# A minibinder on the aromatic patch of a GLPGLI family protein

One phenylalanine stands out on the target, a GLPGLI family protein: it belongs to an aromatic patch and meets both helix 2 and helix 4 of the 64-residue starting minibinder. All complexes here are computer models, and every binding outcome is a prediction drawn from them.

Target: MLRGTLYYIFFSFVISTAFYSTVYGQTKLSIDDKLLQDSIYKSNKKKVLNFSMKEFDALFFEYFEKKNDASLIMTKPQFYNYTVQIATFSDRLAALYPEQKQVAEENKARWLSESYEDYLEYKASQKK

Starting binder: MAKIAGNLSRREKVRILRQYMEENDDSAAELAQEMMEESDDPSDREFLQKFIFFFAMRRILRAA

Modelled complex:
């Protein structure tokens, strides 16, 4: 059961690591954005770590529904509120399943590396 | 033949993945994997990898 799941995580990790390294060299979070992310993390970590699976599902899908809604542009605090909370939920996987800690930490880093500027570029391509 | 991802927008993919998840977790993960295997667009594959990890994490955490 878990072997198939670990395979998909490892497969996604290998692919993501290759793309992550290339994309990571192109974009960089500012210090101010990192401070905002840290503030959001500290304000929300207790709530997120106590989410039911249903609450996390709602957060995850709401992010993509808003990101892909052409009539809506999130503010920087709104955007990082989603990505930081989604990233933080990976800490629960690492805490409950230590053998998954590496993949959980890498997923968290992937979410935190998504900058507001990348989001605005994505939205600009949507509006054409 | 199942050309599921070919003409779907990102928004449509999110909606169908949520629908499949609400019916059966394993079917949503399989759909996301199939969509990724059909896609050559790096941006689309990155989007789908986030869903694949999300569904894998859900399965592990619910199996507790």
């Amino acid at each position: 059961m878990l072997r198939g799941t670990l395979y998909y995580i490892f497969f996604s990790f290998v692919i993501s690591t290759a793309f992550y390294s290339t994309v990571y060299g192109q974009t960089k979070l500012s210090i101010d954005d990192k401070l905002l992310q840290d503030s959001i993390y500290k304000s929300n970590k207790k709530k997120v770590l106590n989410f039911s699976m249903k609450e996390f599902d709602a957060l995850f899908f709401e992010y993509f529904e808003k990101k892909n809604d052409a009539s809506l542009i999130m503010t920087k605090p709104q955007f990082y509120n989603y990505t930081v909370q989604i990233a933080t939920f990976s800490d629960r996987l690492a805490a409950l399943y230590p053998e998954q800690k590496q993949v959980a930490e890498e997923n968290k880093a992937r979410w935190l590396s998504e900058s507001y500027e990348d989001y605005l570029e994505y939205k600009a391509s949507q509006k054409k | 033949m199942a050309k599921i991802a070919g003409n779907l927008s990102r928004r449509e993919k999110v909606r169908i993945l949520r629908q499949y998840m609400e019916e059966n977790d394993d079917s949503a993960a399989e759909l996301a994997q199939e969509m990724m295997e059909e896609s050559d667009d790096p941006s689309d594959r990155e989007f789908l990898q986030k869903f694949i990890f999300f569904f894998a994490m859900r399965r592990i955490l619910r199996a507790a």

That residue is target Phe61, with Phe56, Phe60 and Phe64 nearby. Each variant carries substitutions in the binder and is compared with the working design, the best so far.

## The aromatic patch and its edges

What do p.Phe53Tyr and p.Phe54Tyr do together? The pair is predicted to be neutral. Binder Tyr53 trades packing on target Val103 for a hydrogen bond to Ser90. Binder Tyr54 hydrogen-bonds to target Asp57 and the Phe56 backbone but leaves Phe61, so polar gains may offset lost packing.

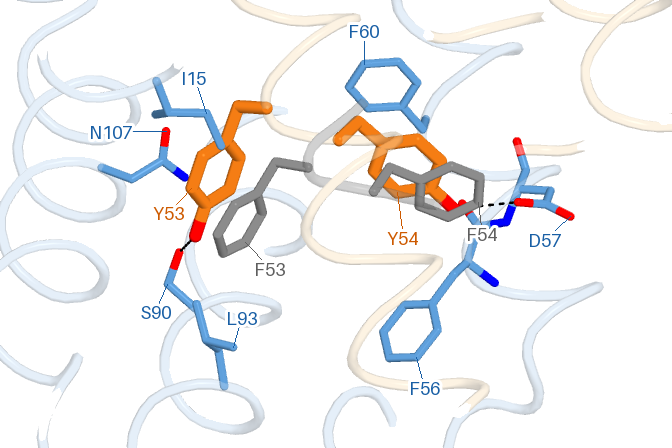
The substitutions p.Phe53Tyr and p.Phe54Tyr near target Phe56, Asp57 and Ser90, with old side chains gray, new ones orange and target residues blue. In every panel, a dashed line is a polar contact in that particular model; the description keeps to bonds found in a majority of the models.

How does p.Arg11His fare? The prediction hardly moves. Binder Arg11 forms a salt bridge with target Asp69, whereas histidine only grazes Asn68. This loop contact appears dispensable.

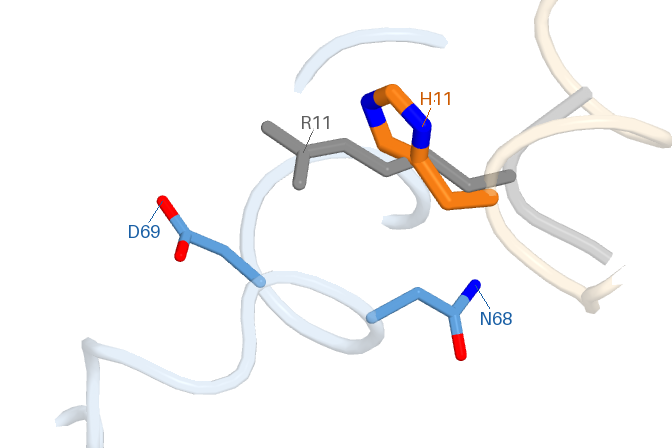
The substitution p.Arg11His beside target Asn68 and Asp69.

What about p.Ile60Val? It comes out level in the prediction. Like isoleucine, the smaller valine packs against target Tyr97 and hydrogen-bonds to it through the backbone. It adds target Leu6, while binder Leu61 loses target Leu93, perhaps an even exchange.

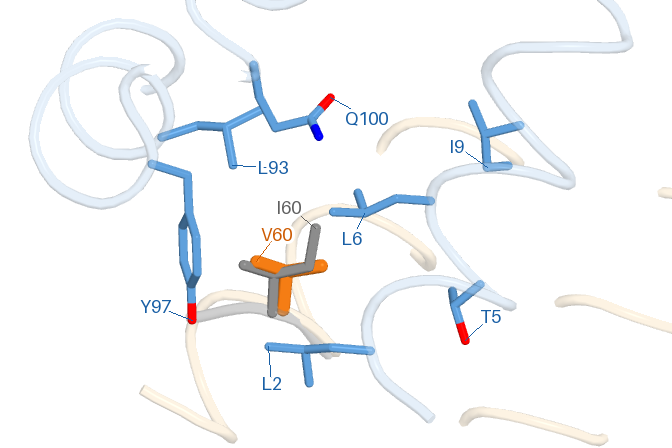
The substitution p.Ile60Val near target Leu6, Leu93 and Tyr97.

## Helix 2 and the center of the site

What follows from combining p.Met21Lys and p.Phe54Leu? The variant comes out behind in the prediction. Binder Lys21 turns packing on target Asp57 into a salt bridge and retains Phe61. Binder Leu54 keeps its aromatic neighbors but loses target Asp57. Either substitution could be responsible.

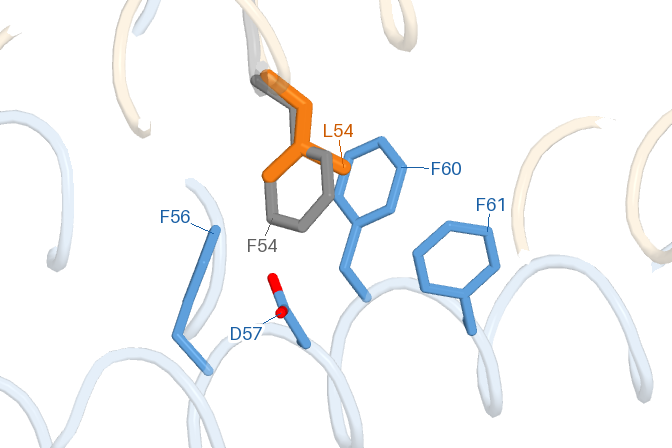
The substitution p.Phe54Leu among target Phe56, Asp57, Phe60 and Phe61.

What is the effect of p.Arg10Phe? It is predicted to be strongly deleterious. The ring keeps arginine's contact with target Asn68 and adds Phe64, but binder Val14 and Phe51 both lose that phenylalanine. Despite gains elsewhere, the newcomer may disrupt more useful packing than it supplies.

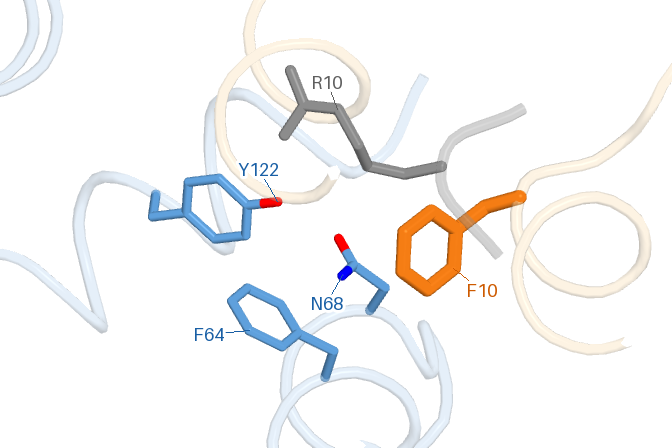
The substitution p.Arg10Phe near target Phe64, Asn68 and Tyr122.

Where do p.Arg18Met and p.Phe53Trp leave the design? It falls far behind in the prediction. Binder Met18 still touches target Phe61 but cannot make arginine's salt bridge to Glu65. Binder Trp53 leaves target Val103, reaches Phe56, Phe60 and Ile86, and hydrogen-bonds to Asn107. The binder shifts position, and the effects of lost charge and added bulk cannot be separated.

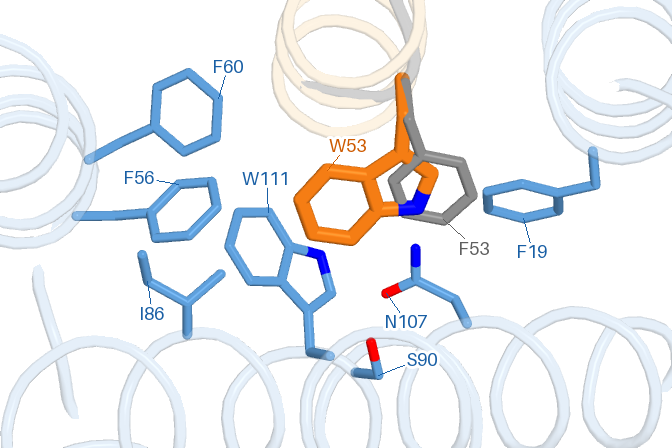
The substitution p.Phe53Trp near target Phe56, Phe60, Ile86 and Asn107, with the old binder overlaid on the new pose.

## Along helix 4

How does p.Lys50Asp with p.Ala64Trp compare? The predicted effect is severely deleterious. Binder position 50 still packs on target Phe64 and Trp111 but switches its salt bridge from Glu114 to Arg110. Binder residue 64, which had only brushed target Tyr97, now rests on Leu96, and binder Ile60 loses its hydrogen bond to that tyrosine. Either end of the helix could be the cause.

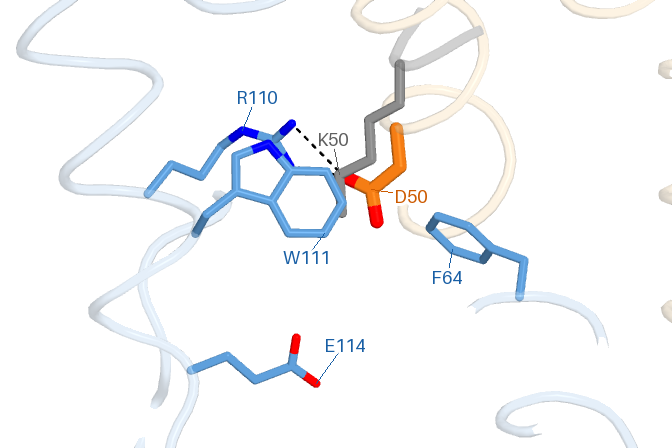
The substitution p.Lys50Asp among target Phe64, Arg110, Trp111 and Glu114.

What happens with p.Ile60Pro? The prediction puts it behind. Proline keeps both interactions with target Tyr97 and adds Leu93, but binder Arg58 loses packing on target Asp57 and binder Arg62 leaves target Met53. Lacking a backbone NH, proline may distort the end of the helix.

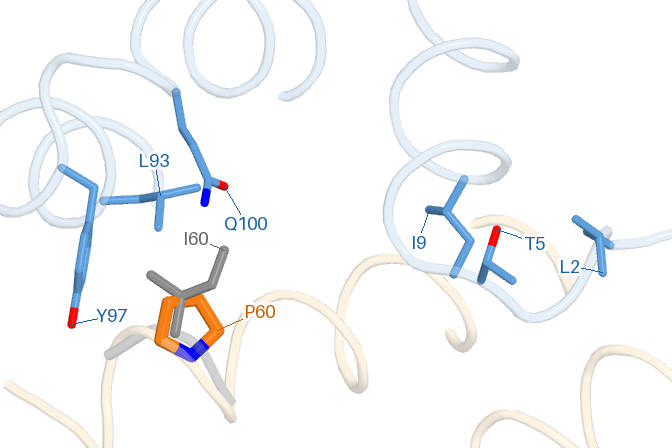
The substitution p.Ile60Pro near target Leu93 and Tyr97.

And p.Gln49Glu with p.Lys50Gly? Together they are predicted to be highly deleterious. Binder position 49 makes only glancing contact before and after. Glycine gives up binder Lys50's packing on target Phe64 and Trp111 and its salt bridge to Glu114. That seems the likelier cause, though it is not isolated.

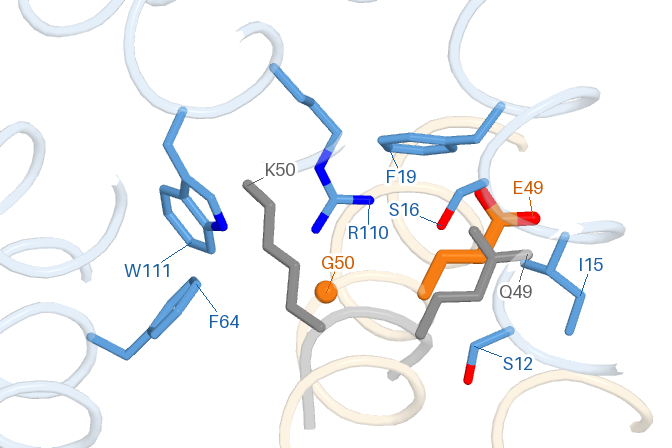
The substitutions p.Gln49Glu and p.Lys50Gly near target Phe64, Arg110 and Trp111.

## Around target Phe61

How does p.Arg18Phe perform? It comes out behind in the prediction. The ring packs on target Asp57, Phe60 and Phe61, and binder Arg11 and Arg15 take over the pairing with target Glu65. However, binder Met21, Phe51 and Phe54 all lose target Phe61, which suggests crowding.

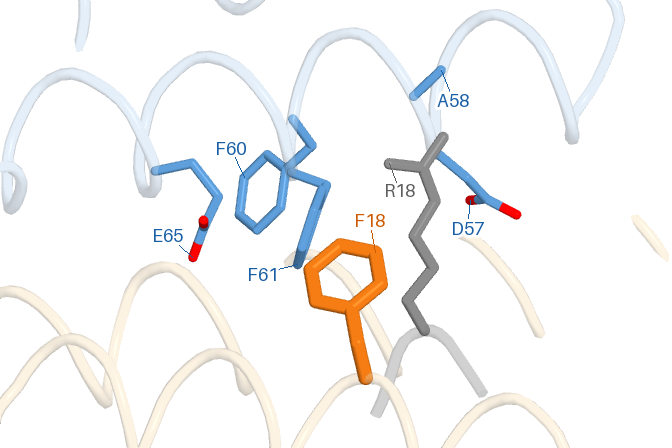
The substitution p.Arg18Phe near target Asp57, Phe60, Phe61 and Glu65.

What does p.Val14Phe bring? A deleterious effect is predicted. Phenylalanine retains valine's contacts with target Phe61 and Phe64 and adds Glu65, but binder Arg10, Arg11 and Met21 lose packing. The ring may be too large for helix 2 to sit closely.

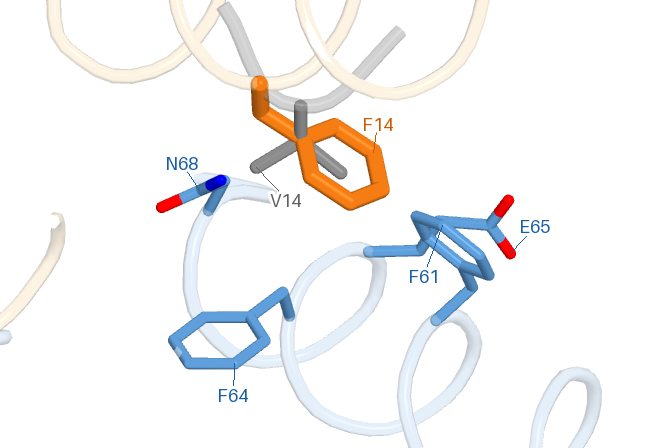
The substitution p.Val14Phe among target Phe61, Phe64, Glu65 and Asn68.

What comes of p.Met21Gln? This variant trails in the prediction. Methionine lies against target Asp57 and Phe61, while glutamine scarcely reaches them, and binder Val14 also loses that ring. A polar amide probably covers the aromatic surface less well.

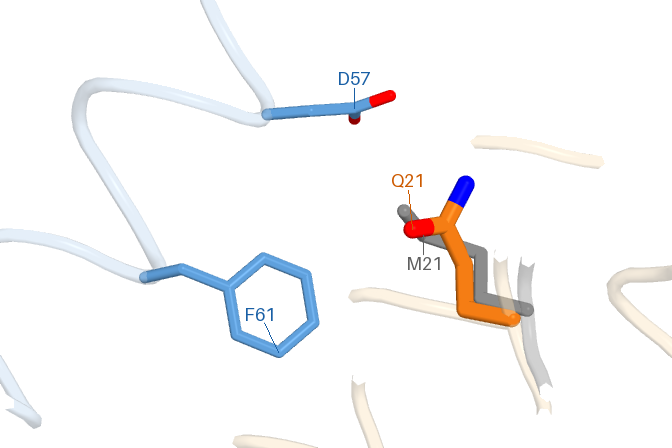
The substitution p.Met21Gln beside target Asp57 and Phe61.

## The C-terminal half of helix 4

What is the result of pairing p.Phe54Ile with p.Ile60Leu? The combination is predicted to be neutral. Binder Ile54 keeps target Phe56 and Phe60 but loses Asp57 and Phe61. Binder Leu60 holds on to target Tyr97 and adds Leu93 and Gln100, so opposing effects may cancel.

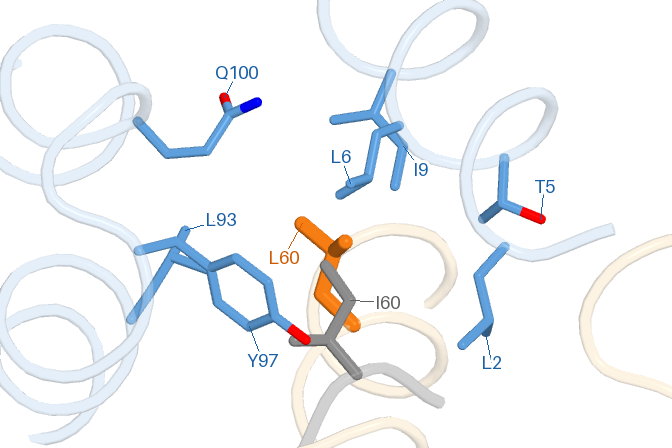
The substitution p.Ile60Leu near target Leu93, Tyr97 and Gln100.

What changes with p.Arg58Leu? The variant lands far behind in the prediction. Arginine packs on target Met53 and Asp57 and forms a salt bridge with the latter, whereas leucine packs only on Phe56. Binder Arg62 also loses target Met53, suggesting that the long, charged side chain anchors this stretch.

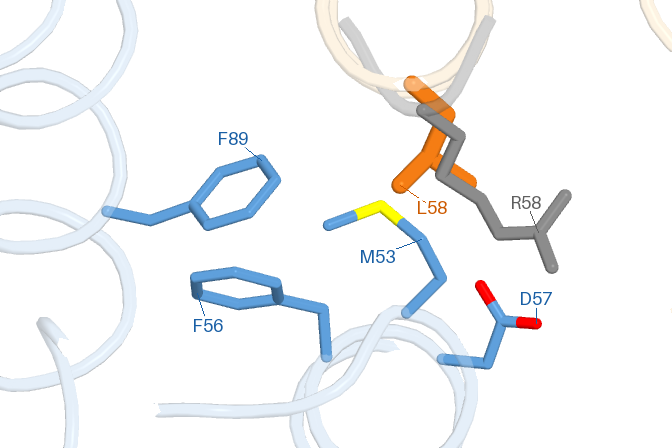
The substitution p.Arg58Leu near target Met53, Phe56 and Asp57.

How does p.Ile60Leu do alone? It is predicted to be beneficial and enters the working design. Leucine keeps both interactions with target Tyr97 and adds Leu93, while binder Leu61 gains target Arg92. Proline made those contacts too, so the advantage may lie in combining them with a helix-friendly residue. In hindsight, p.Phe54Ile probably canceled this gain.

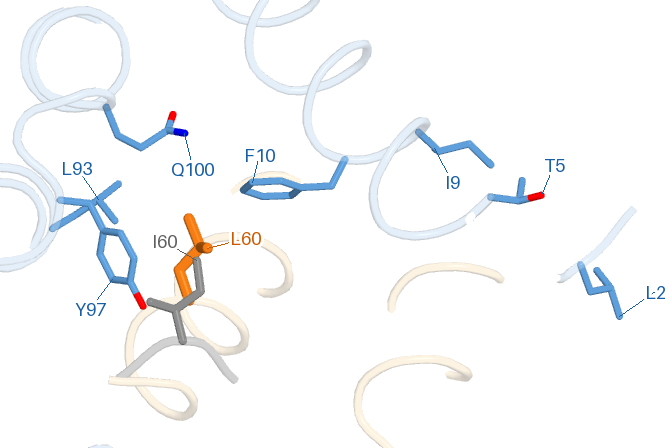
The substitution p.Ile60Leu near target Leu93 and Tyr97.

## The flank around target Phe64

What do p.Arg10Pro and p.Phe47Met do to the Leu60 design? They come out ahead in the prediction, and both are carried forward. Binder Pro10 keeps target Asn68 but drops arginine's hydrogen bond to Tyr122, which binder Ser43 now contacts. Binder Met47 replaces phenylalanine against target Phe64. Proline often suits the start of a helix, and methionine is adaptable, but the contacts do not show which helps.

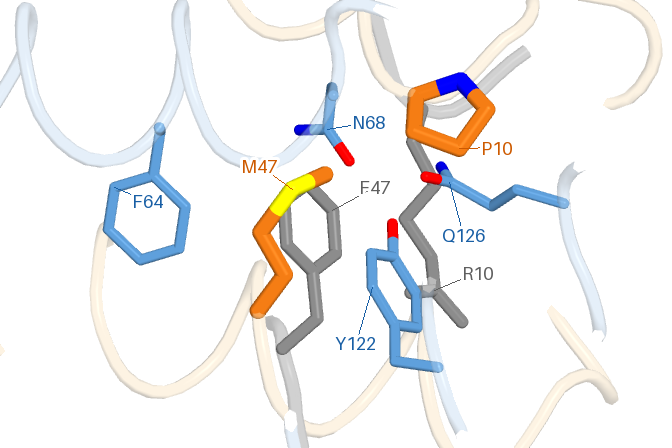
The substitutions p.Arg10Pro and p.Phe47Met near target Phe64, Asn68 and Tyr122.

Does p.Lys50Arg make a difference? No real change is predicted, and lysine stays. Arginine preserves the packing on target Phe64 and Trp111 and the salt bridge to Glu114. It also touches target Arg110, trading a nearby like charge at Lys67 for one there. Either long, positive side chain seems to fit.

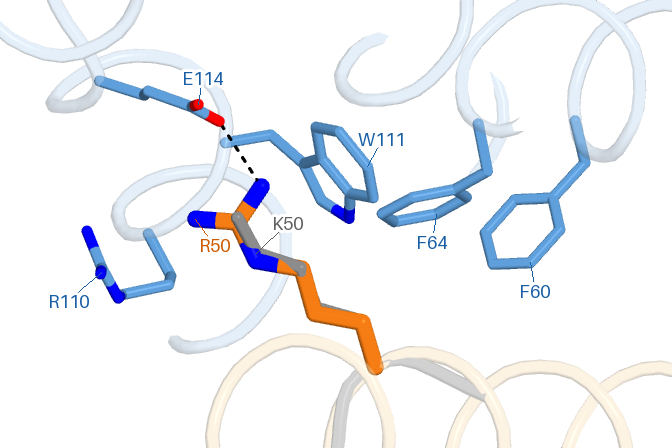
The substitution p.Lys50Arg among target Phe64, Arg110, Trp111 and Glu114.

How about p.Val14Ile? It draws level in the prediction, so valine remains. Isoleucine keeps target Phe61 and Phe64 and reaches Asn68. There appears to be room for an extra methyl group, but little reward.

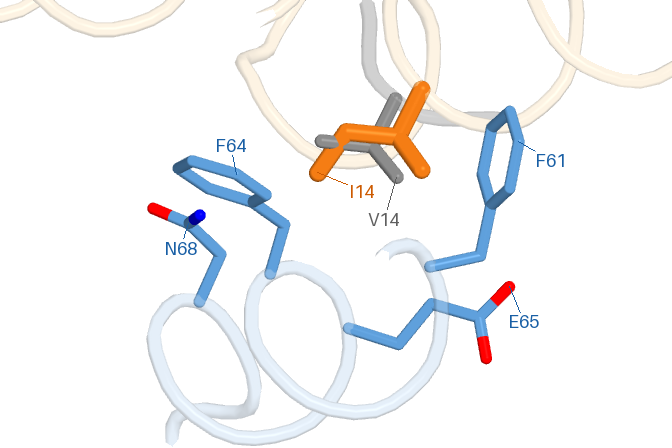
The substitution p.Val14Ile among target Phe61, Phe64 and Asn68.

What is the outcome of p.Ser43Asp? It is predicted to be neutral and is not kept. Aspartate rests on target Tyr122 as serine does, and its charge finds no partner.

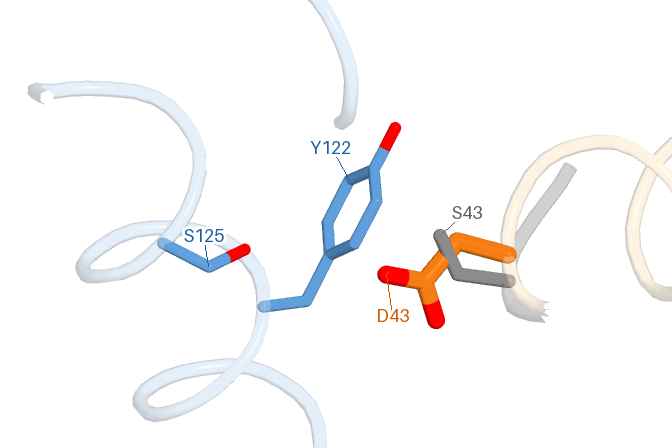
The substitution p.Ser43Asp near target Tyr122 and Ser125.

## What the target asks of a binder

The best design carries p.Arg10Pro, p.Phe47Met and p.Ile60Leu. It comes out ahead of the starting binder in the prediction, with a confidently modeled interface.

Final binder: MAKIAGNLSPREKVRILRQYMEENDDSAAELAQEMMEESDDPSDREMLQKFIFFFAMRRLLRAA

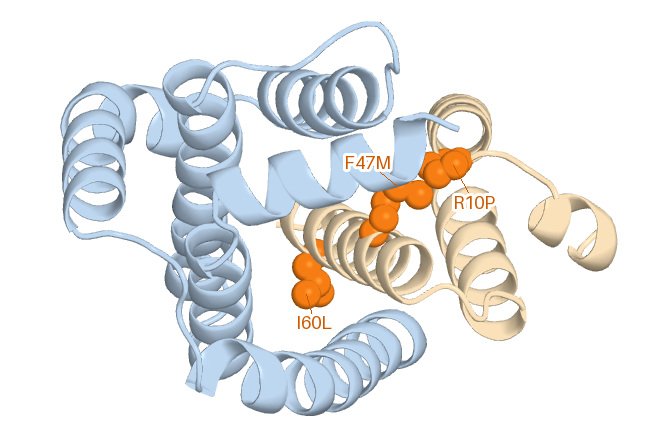
The final complex, with the target pale blue, the binder pale orange and side chains that differ from the start as orange spheres.

The predictions favor closely fitted nonpolar side chains over the target's aromatic patch: valine or isoleucine at binder position 14, methionine at 21, and phenylalanine at 54 beside the untested Phe51. Binder Pro10 and Met47 are favored as a pair. Toward target Leu93 and Tyr97, leucine does best at binder position 60, next to the nonpolar Met57 and Leu61.

Around this core, the predictions favor long, positive side chains: binder Arg58 for target Asp57, binder Arg18 for target Glu65, and lysine or arginine at binder position 50 for target Glu114. The evidence is clearest for Arg58, while binder positions 11 and 43 look more tolerant.

The predictions argue against replacing those three positive anchors with uncharged or acidic residues, and against phenylalanine at binder positions 10, 14 or 18, glutamine at 21 and proline at 60. A new contact seems worth little when it displaces the packing already on target Phe61 and Phe64.